The target is the sulfurtransferase TusA from Pseudomonadota: MTDTPLPVPAGDIAVADTWDAGDMGCGALVSRLRRRLRAMPGQVLYMVTRDAGAPEDIPAWCRMTRNELLRYDAQAHGFWIRSRLDW

The starting binder is a nanobody (VHH): EVQLVESGGGLVQPGGSLRLSCAASGFTDNITYEAWYRQAPGKGRELVAGIFRGGVKFYADSVKGRFTISRDNAKNTLYLQMNSLRPEDTAVYYCAAFGRKSPGTWSSADYWGQGTLVTVSS

Co-folded model of the target and the binder:
């Protein structure tokens, strides 16, 4: 089975990994997001999610957990998140 | 402005339980996110549990299954039920509240309580 990285909108942010979270609810989403970010300290994840609450909840979660939201693209439903260094 | 007052900390044996409360007062109508943090001696402040706007809860891995965050909207009070306590849960626990975000802007944690000490020891 072939796993294809997400297309990342053009920009100046270097991305180490991509993840399509689909439409899973924010509880499950942030649990998996935390696990992914913990495996890539200091690196940027590009995540796509169509969960309706994500545009408000993901930025808040990033701030609450000391991870850095670098960019949000509403058209792509995409979030660029830099993982913190001190897990 | 918002004031947060924690209560419910104390000394408890390993395996025991405590319920922390955080009563909010003042201009709370723009508070949209709430969370519990803790700070152990010599460590930074870490997130313990939070509630998203829609009521969905999330937890640090170290407390999942043992702690439950909840909110009583009528009393404007946030709770943290802590079960199966361990010595490593010893910390000062803080309540935090985050205001309603204007489009295109982020706020820091707008308000913090003064903290309540939880000590888990024989």
């Amino acid at each position: 089975m072939t796993d294809t990285p997400l297309p990342v909108p053009a920009g100046d942010i270097a991305v180490a990994d991509t993840w399509d979270a689909g439409d899973m609810g924010c509880g499950a989403l942030v649990s998996r997001l935390r696990r992914r970010l913990r495996a890539m300290p200091g690196q940027v994840l590009y995540m796509v999610t169509r969960d309706a609450g994500a545009p408000e909840d993901i930025p808040a979660w990033c701030r609450m957990t000391r991870n850095e939201l670098l960019r949000y693209d509403a058209q792509a439903h995409g979030f660029w998140i830099r993982s913190r260094l001190d897990w | 402005e918002v004031q947060l007052v924690e209560s419910g900390g104390g000394l408890v044996q390993p395996g025991g339980s405590l319920r922390l409360s955080c009563a909010a007062s003042g201009f709370t109508d723009n508070i949209t996110y709430e969370a519990w943090y803790r700070q152990a001696p010599g460590k930074g402040r870490e997130l313990v549990a939070g509630i998203f706007r829609g009521g969905v809860k999330f937890y640090a891995d170290s407390v999942k299954g043992r702690f439950t965050i909840s909110r009583d909207n009528a009393k404007n009070t946030l709770y943290l039920q802590m079960n199966s306590l361990r010595p490593e849960d010893t910390a000062v626990y803080y309540c935090a509240a985050f205001g309603r975000k204007s489009p295109g802007t982020w706020s820091s944690a707008d308000y913090w309580g003064q903290g309540t000490l939880v000590t888990v020891s024989s």

The site is mostly helical. On TusA, Cys26, Val30, Ala60, Trp61 and Met64 form a nonpolar patch, accompanied by acidic Glu56 and Asp57 and basic Arg34 and Arg63. The nanobody, numbered sequentially along its chain, meets this surface with Tyr33 of CDR1, Phe52 and Phe58 of CDR2, and Phe98 of CDR3. Every structure and binding outcome here comes from prediction, and none has been measured. Each mutant is compared with its parent, the best design up to that point.

Alanine in place of Tyr33 has a positive predicted effect, and the mutant becomes the parent. The tyrosine hydrogen-bonds to the target's Asp57 and Glu56 backbone and lies against Ala60 and Met64, whereas alanine reaches only Met64. The binder also loses the Arg53 salt bridge to target Glu56 and the Lys64 hydrogen bond to target Ser31. In exchange, its Thr32, Leu47 and Val56 settle against target Glu56, Met64 and Cys26, respectively. Removing the bulky ring may let the surrounding surface seat better.

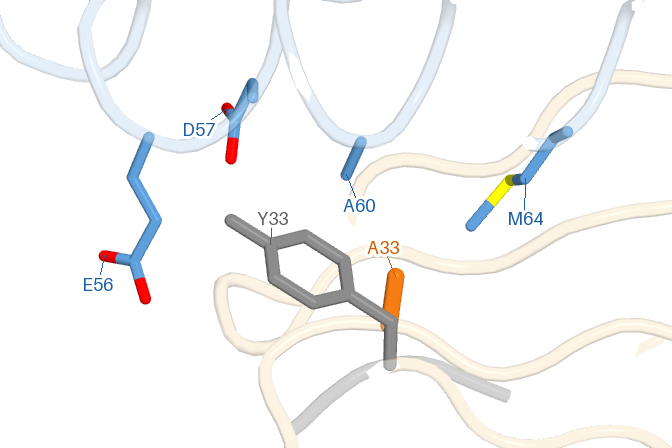
Alanine in place of Tyr33, with the old side chain gray, the new one orange, and target Glu56, Asp57, Ala60 and Met64 blue. These views use one predicted model apiece and draw its polar contacts as dashes; the text follows the consensus of the predictions, so the two can differ.

Aspartate in place of Phe58 leaves the prediction about level, so the parent stays. The ring's contact with target Met64 gives way to a salt bridge with Arg34, a hydrogen bond to Trp61 and contact with Val30. Binder Asp61 meanwhile loses its own bridge to that arginine, which suggests an exchange of partners with little net gain.

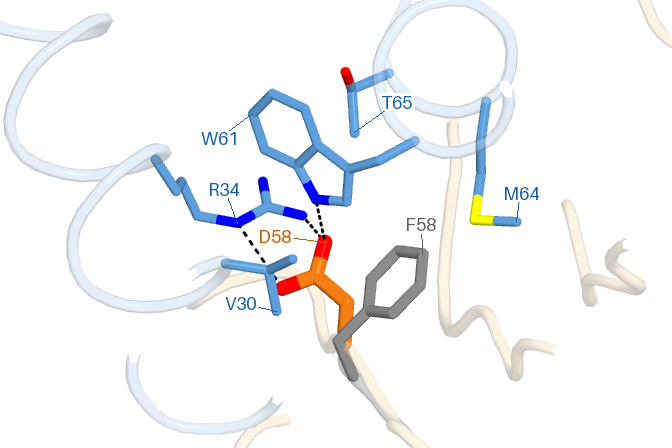
Aspartate in place of Phe58, beside target Val30, Arg34, Trp61, Met64 and Thr65.

With histidine in place of Arg53, in CDR2, the predicted effect is neutral and arginine is retained. In this parent the arginine only grazes target Glu56, and histidine finds no lasting partner, so there appears to be little to lose.

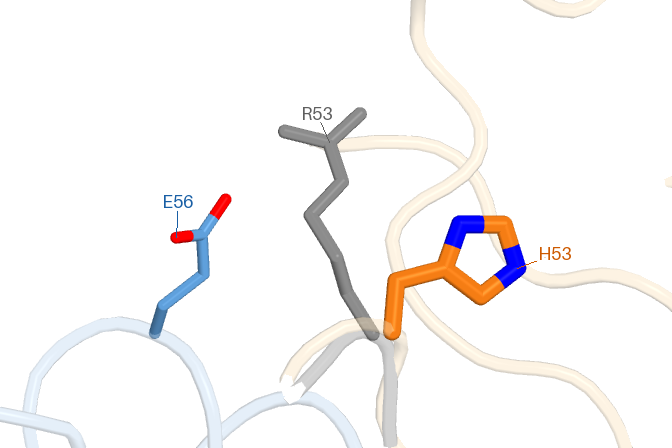
Histidine in place of Arg53, shown with target Glu56.

Aspartate in place of Phe52 has a strongly negative predicted effect and is discarded. The phenylalanine lies across target Cys26, Val30, Asp57, Trp61 and Met64. The mutant cannot be placed reliably on TusA, so its contacts are unknown. A likely cause is the cost of burying a carboxylate among nonpolar groups and next to the target's acidic Asp57.

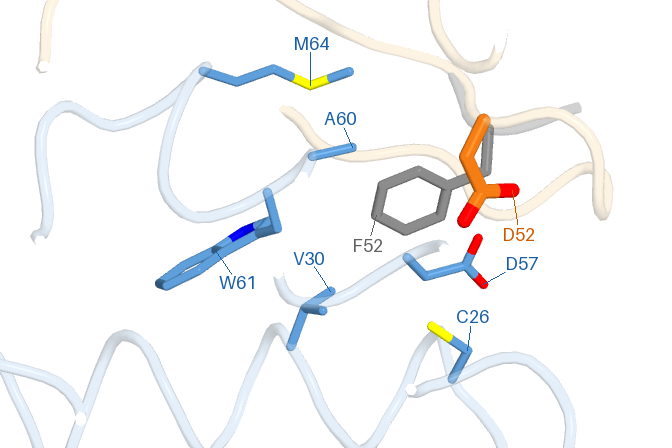
Aspartate in place of Phe52, overlaid on the parent's pose among target Cys26, Val30, Asp57, Ala60, Trp61 and Met64.

One mutant combines arginine in place of Glu34 in CDR1, tryptophan in place of Phe58, and arginine in place of Thr105 in CDR3. The predicted effect is negative, and the parent stands. Binder position 34 skims target Met64 with either side chain. The tryptophan keeps target Trp61 and adds Val30 and Arg34 but leaves Met64, while binder Arg105 and Arg53 gain salt bridges to target Glu68 and Glu56, respectively. Added ion pairs evidently do not ensure improvement, though no single mutation can be blamed.

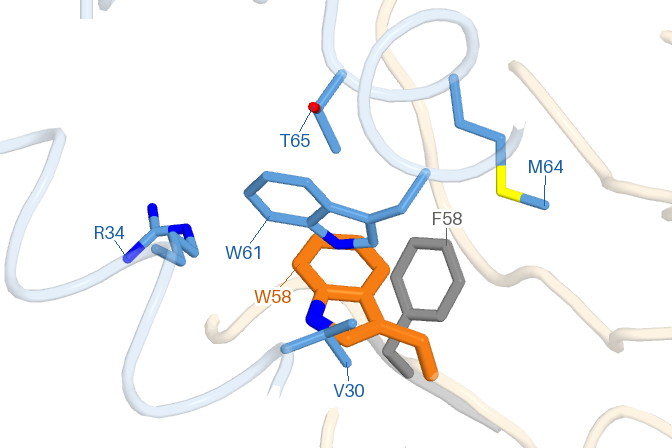
Tryptophan in place of Phe58, with target Val30, Arg34, Trp61, Met64 and Thr65.

For leucine in place of Phe52 the predicted effect is positive, and the mutation is carried forward. Leucine holds on to target Asp57, Trp61 and Met64 while releasing Cys26 and Val30. Binder Val56 now meets target Gly27 and binder Phe58 meets target Thr65, although the contacts of binder Thr32 and Leu47 lapse. Unlike aspartate, leucine keeps the position nonpolar, and its smaller size may help its neighbours fit.

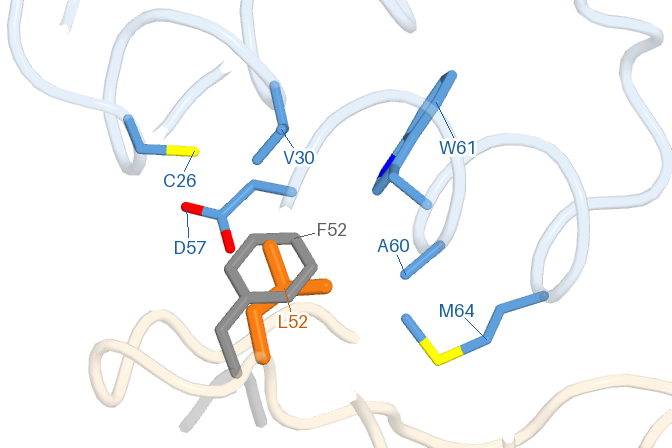
Leucine in place of Phe52, among target Cys26, Val30, Asp57, Ala60, Trp61 and Met64.

Phenylalanine in place of Trp106, in CDR3, makes no appreciable difference to the prediction and is not kept. The tryptophan has no persistent contact in this parent, whereas phenylalanine rests on target Arg66 and Glu68. Binder Ala35 loses touch with target Met64, which may offset that gain.

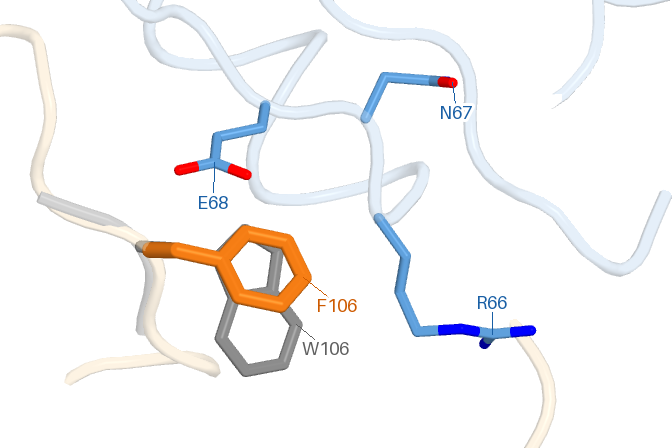
Phenylalanine in place of Trp106, near target Arg66, Asn67 and Glu68.

Glutamate in place of Arg100, glutamate in place of Lys101 and glutamine in place of Trp106, all in CDR3, together have a negative predicted effect and are dropped. The salt bridge from Arg100 to target Glu56 disappears. Lys101 sits against the like-charged target Arg63, so a charge reversal looks attractive, yet Glu101 hardly reaches that arginine. Gln106 makes no stable contact, and binder Ala35 and Phe58 part from target Met64 and Thr65, respectively. The lost bridge is a plausible cause, but it is not tested alone.

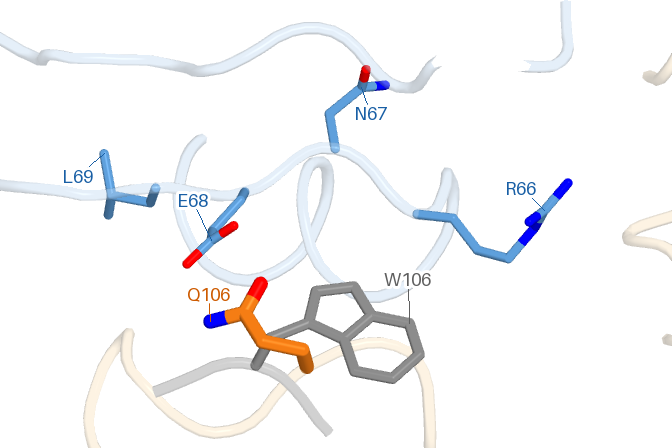
Glutamine in place of Trp106, with target Arg66, Asn67, Glu68 and Leu69.

Aspartate in place of Phe58, now on the parent carrying Leu52, is neutral in its predicted effect, and the parent is unchanged. The carboxylate again pairs with target Arg34 and hydrogen-bonds to Trp61, while binder Asp61 gives up its bridge. Binder positions 33 and 58 both leave target Met64, but binder Leu47 arrives there, and Thr32 and Leu52 gain contacts nearby. The gains and losses seem to balance.

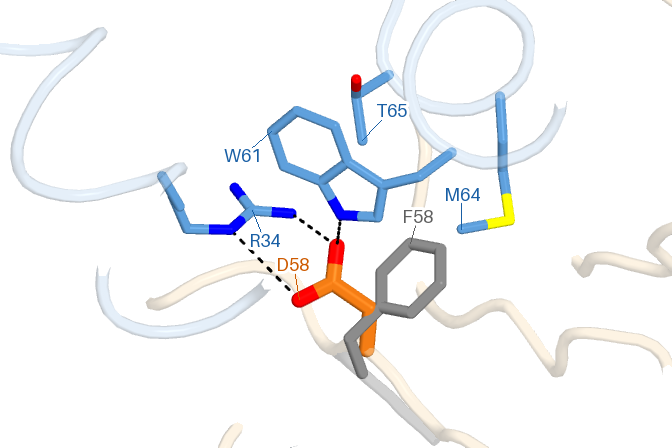
Aspartate in place of Phe58, facing target Arg34, Trp61, Met64 and Thr65.

Alanine in place of Gly99, in CDR3, has essentially no predicted effect, and glycine remains. Both residues hydrogen-bond to target Arg63 through the backbone, an interaction that apparently tolerates an added methyl group.

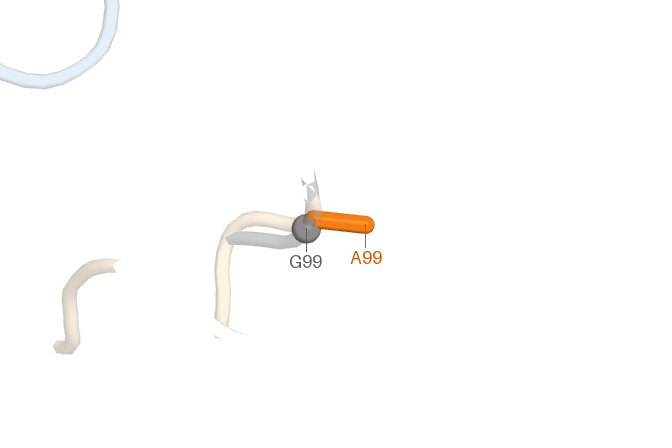
Alanine in place of Gly99, with no target residue near enough to be drawn.

When the mutant carries tyrosine in place of Ser107, also in CDR3, the predicted effect is neutral and the parent is kept. Serine only brushes target Arg63, while the ring leans on target Arg66. Binder Lys101 is no longer close to the like charge of Arg63, but binder Ala35 and Leu52 lose target Met64, perhaps cancelling any benefit.

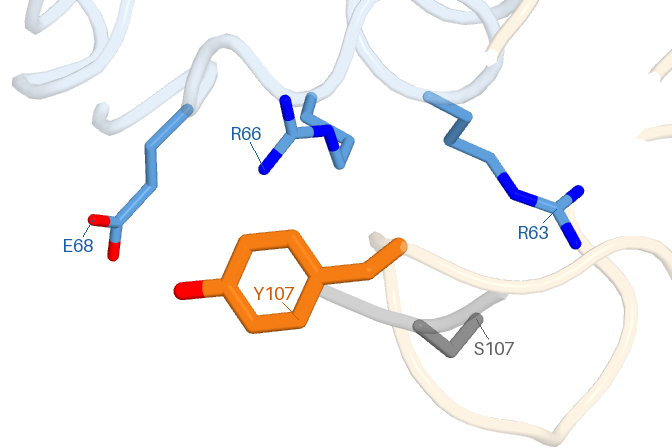
Tyrosine in place of Ser107, alongside target Arg63, Arg66 and Glu68.

The predicted effect of valine in place of Gly50, in CDR2, is strongly negative, and the mutation is rejected. The glycine lies just within reach of target Met64, and no dependable arrangement of the complex emerges with valine. A branched side chain probably takes up room that the methionine or neighbouring binder residues need.

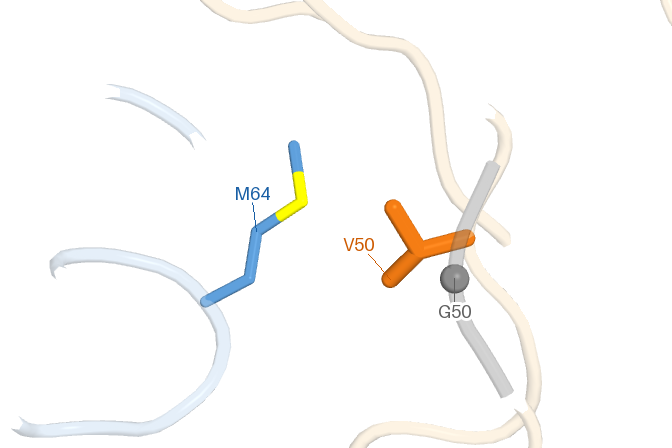
Valine in place of Gly50, next to target Met64.

Proline in place of Trp106 leaves the prediction much as it was and is not adopted. Neither residue engages the target consistently. Elsewhere, binder Thr32 gains target Glu56 as binder Ala35 loses target Met64. Taken with the phenylalanine mutant, this suggests that the parent depends little on the indole.

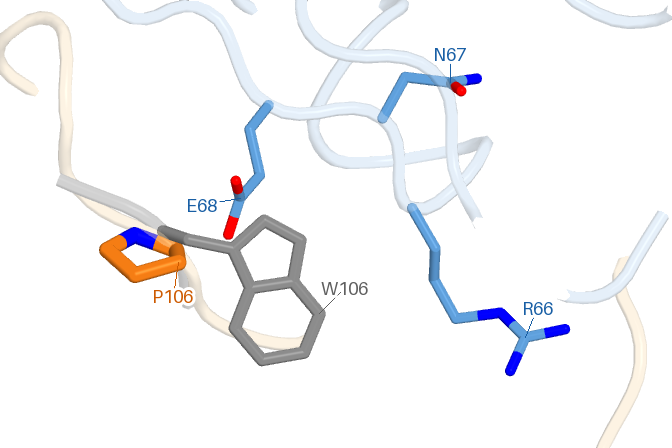
Proline in place of Trp106, shown with target Arg66, Asn67 and Glu68.

A CDR3 mutant has tyrosine in place of Phe98, tryptophan in place of Gly99 and threonine in place of Asp110. Its predicted effect is negative, and it is set aside. Tyr98 extends its footprint from target Arg63 and Met64 to include Pro59 and Ala60. However, position 99 loses its backbone hydrogen bond to Arg63, and position 110 trades a salt bridge with that arginine for a hydrogen bond. Binder Arg100 also loses target Glu56, and binder Leu52 loses target Met64. A looser hold on Arg63 could contribute, but the mutations cannot be separated.

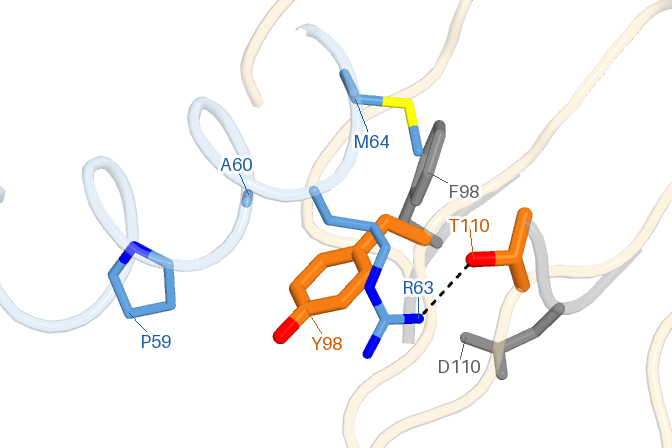
Tyrosine in place of Phe98 and threonine in place of Asp110, with target Pro59, Ala60, Arg63 and Met64.

Valine in place of Leu52, alanine in place of Gly99 and glycine in place of Asp110 give a strongly negative predicted effect, and none is kept. Valine retains target Asp57 but falls short of Trp61 and Met64. Target Arg63 loses both the backbone bond from position 99 and the salt bridge from position 110. Binder Trp106 now touches target Pro59 and Tyr72, suggesting a shifted loop or pose. Since Ala99 alone is neutral, suspicion falls on the other mutations or on the combination.

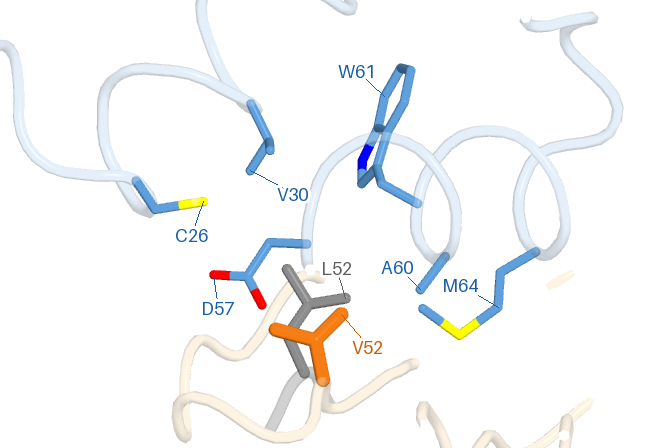
Valine in place of Leu52, among target Cys26, Val30, Asp57, Ala60, Trp61 and Met64.

With arginine in place of Glu34, threonine in place of Lys57 in CDR2, and aspartate in place of Phe58, the predicted effect is positive, and all three are kept. Asp58 again takes over the bridge to target Arg34 from binder Asp61 and hydrogen-bonds to target Trp61. Binder Leu47 gains target Met64 as Ala33 leaves it, and binder Leu52 gains target Ala60. The binder's own new Arg34 merely skims target Met64, and Thr57 brushes target Val30 where lysine had no regular partner. Because Asp58 alone is neutral on this parent, the gain seems to require at least one of its companions, though their faint contacts do not explain why.

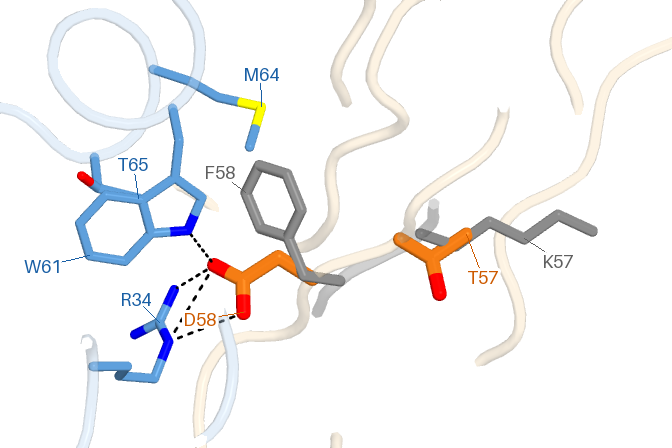
Aspartate in place of Phe58 and threonine in place of Lys57, with target Arg34, Trp61, Met64 and Thr65.

This mutant is the best design overall, differing from the start by Ala33, Arg34, Leu52, Thr57 and Asp58. The cumulative predicted effect is strongly positive, although the modelled interface is only moderately certain.

Its sequence is: EVQLVESGGGLVQPGGSLRLSCAASGFTDNITARAWYRQAPGKGRELVAGILRGGVTDYADSVKGRFTISRDNAKNTLYLQMNSLRPEDTAVYYCAAFGRKSPGTWSSADYWGQGTLVTVSS

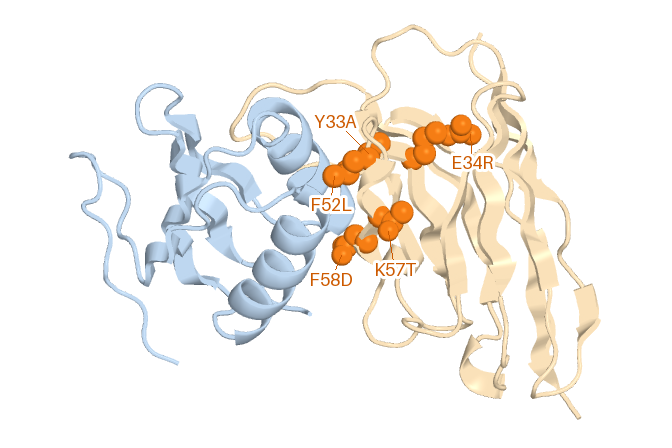
The whole final complex, with TusA pale blue, the nanobody pale orange, and side chains that differ from the start as orange spheres.

The predictions favor a binder that fits closely around target Trp61 and Met64 without crowding them. Binder Ala35, Leu47, Leu52 and Phe98 supply nonpolar packing against the methionine, Tyr37 hydrogen-bonds to its backbone, and Val56 covers target Cys26 and Gly27. Leucine fares best of the residues tried at binder position 52, alanine is preferred to tyrosine at 33, and glycine to valine at 50.

Around that core, the favored design gives the target's charges complementary partners. Target Arg63 is held by binder Asp110, Ser107 and the backbones of Gly99 and Ser108. Target Glu56 pairs with a binder arginine, Arg53 in the final model, while target Arg34 and Arg38 pair with binder Asp58 and Asp61, respectively. Asp58 is part of a predicted gain only in company with binder Arg34 and Thr57. The single substitutions tried at binder positions 53, 106 and 107 matter little.

The predictions disfavor a carboxylate at binder position 52 and a branched side chain at 50. They also disfavor the combinations that remove Asp110 or reverse the charges of Arg100 and Lys101. An extra salt bridge or ring contact is best weighed against whatever it displaces elsewhere in the interface.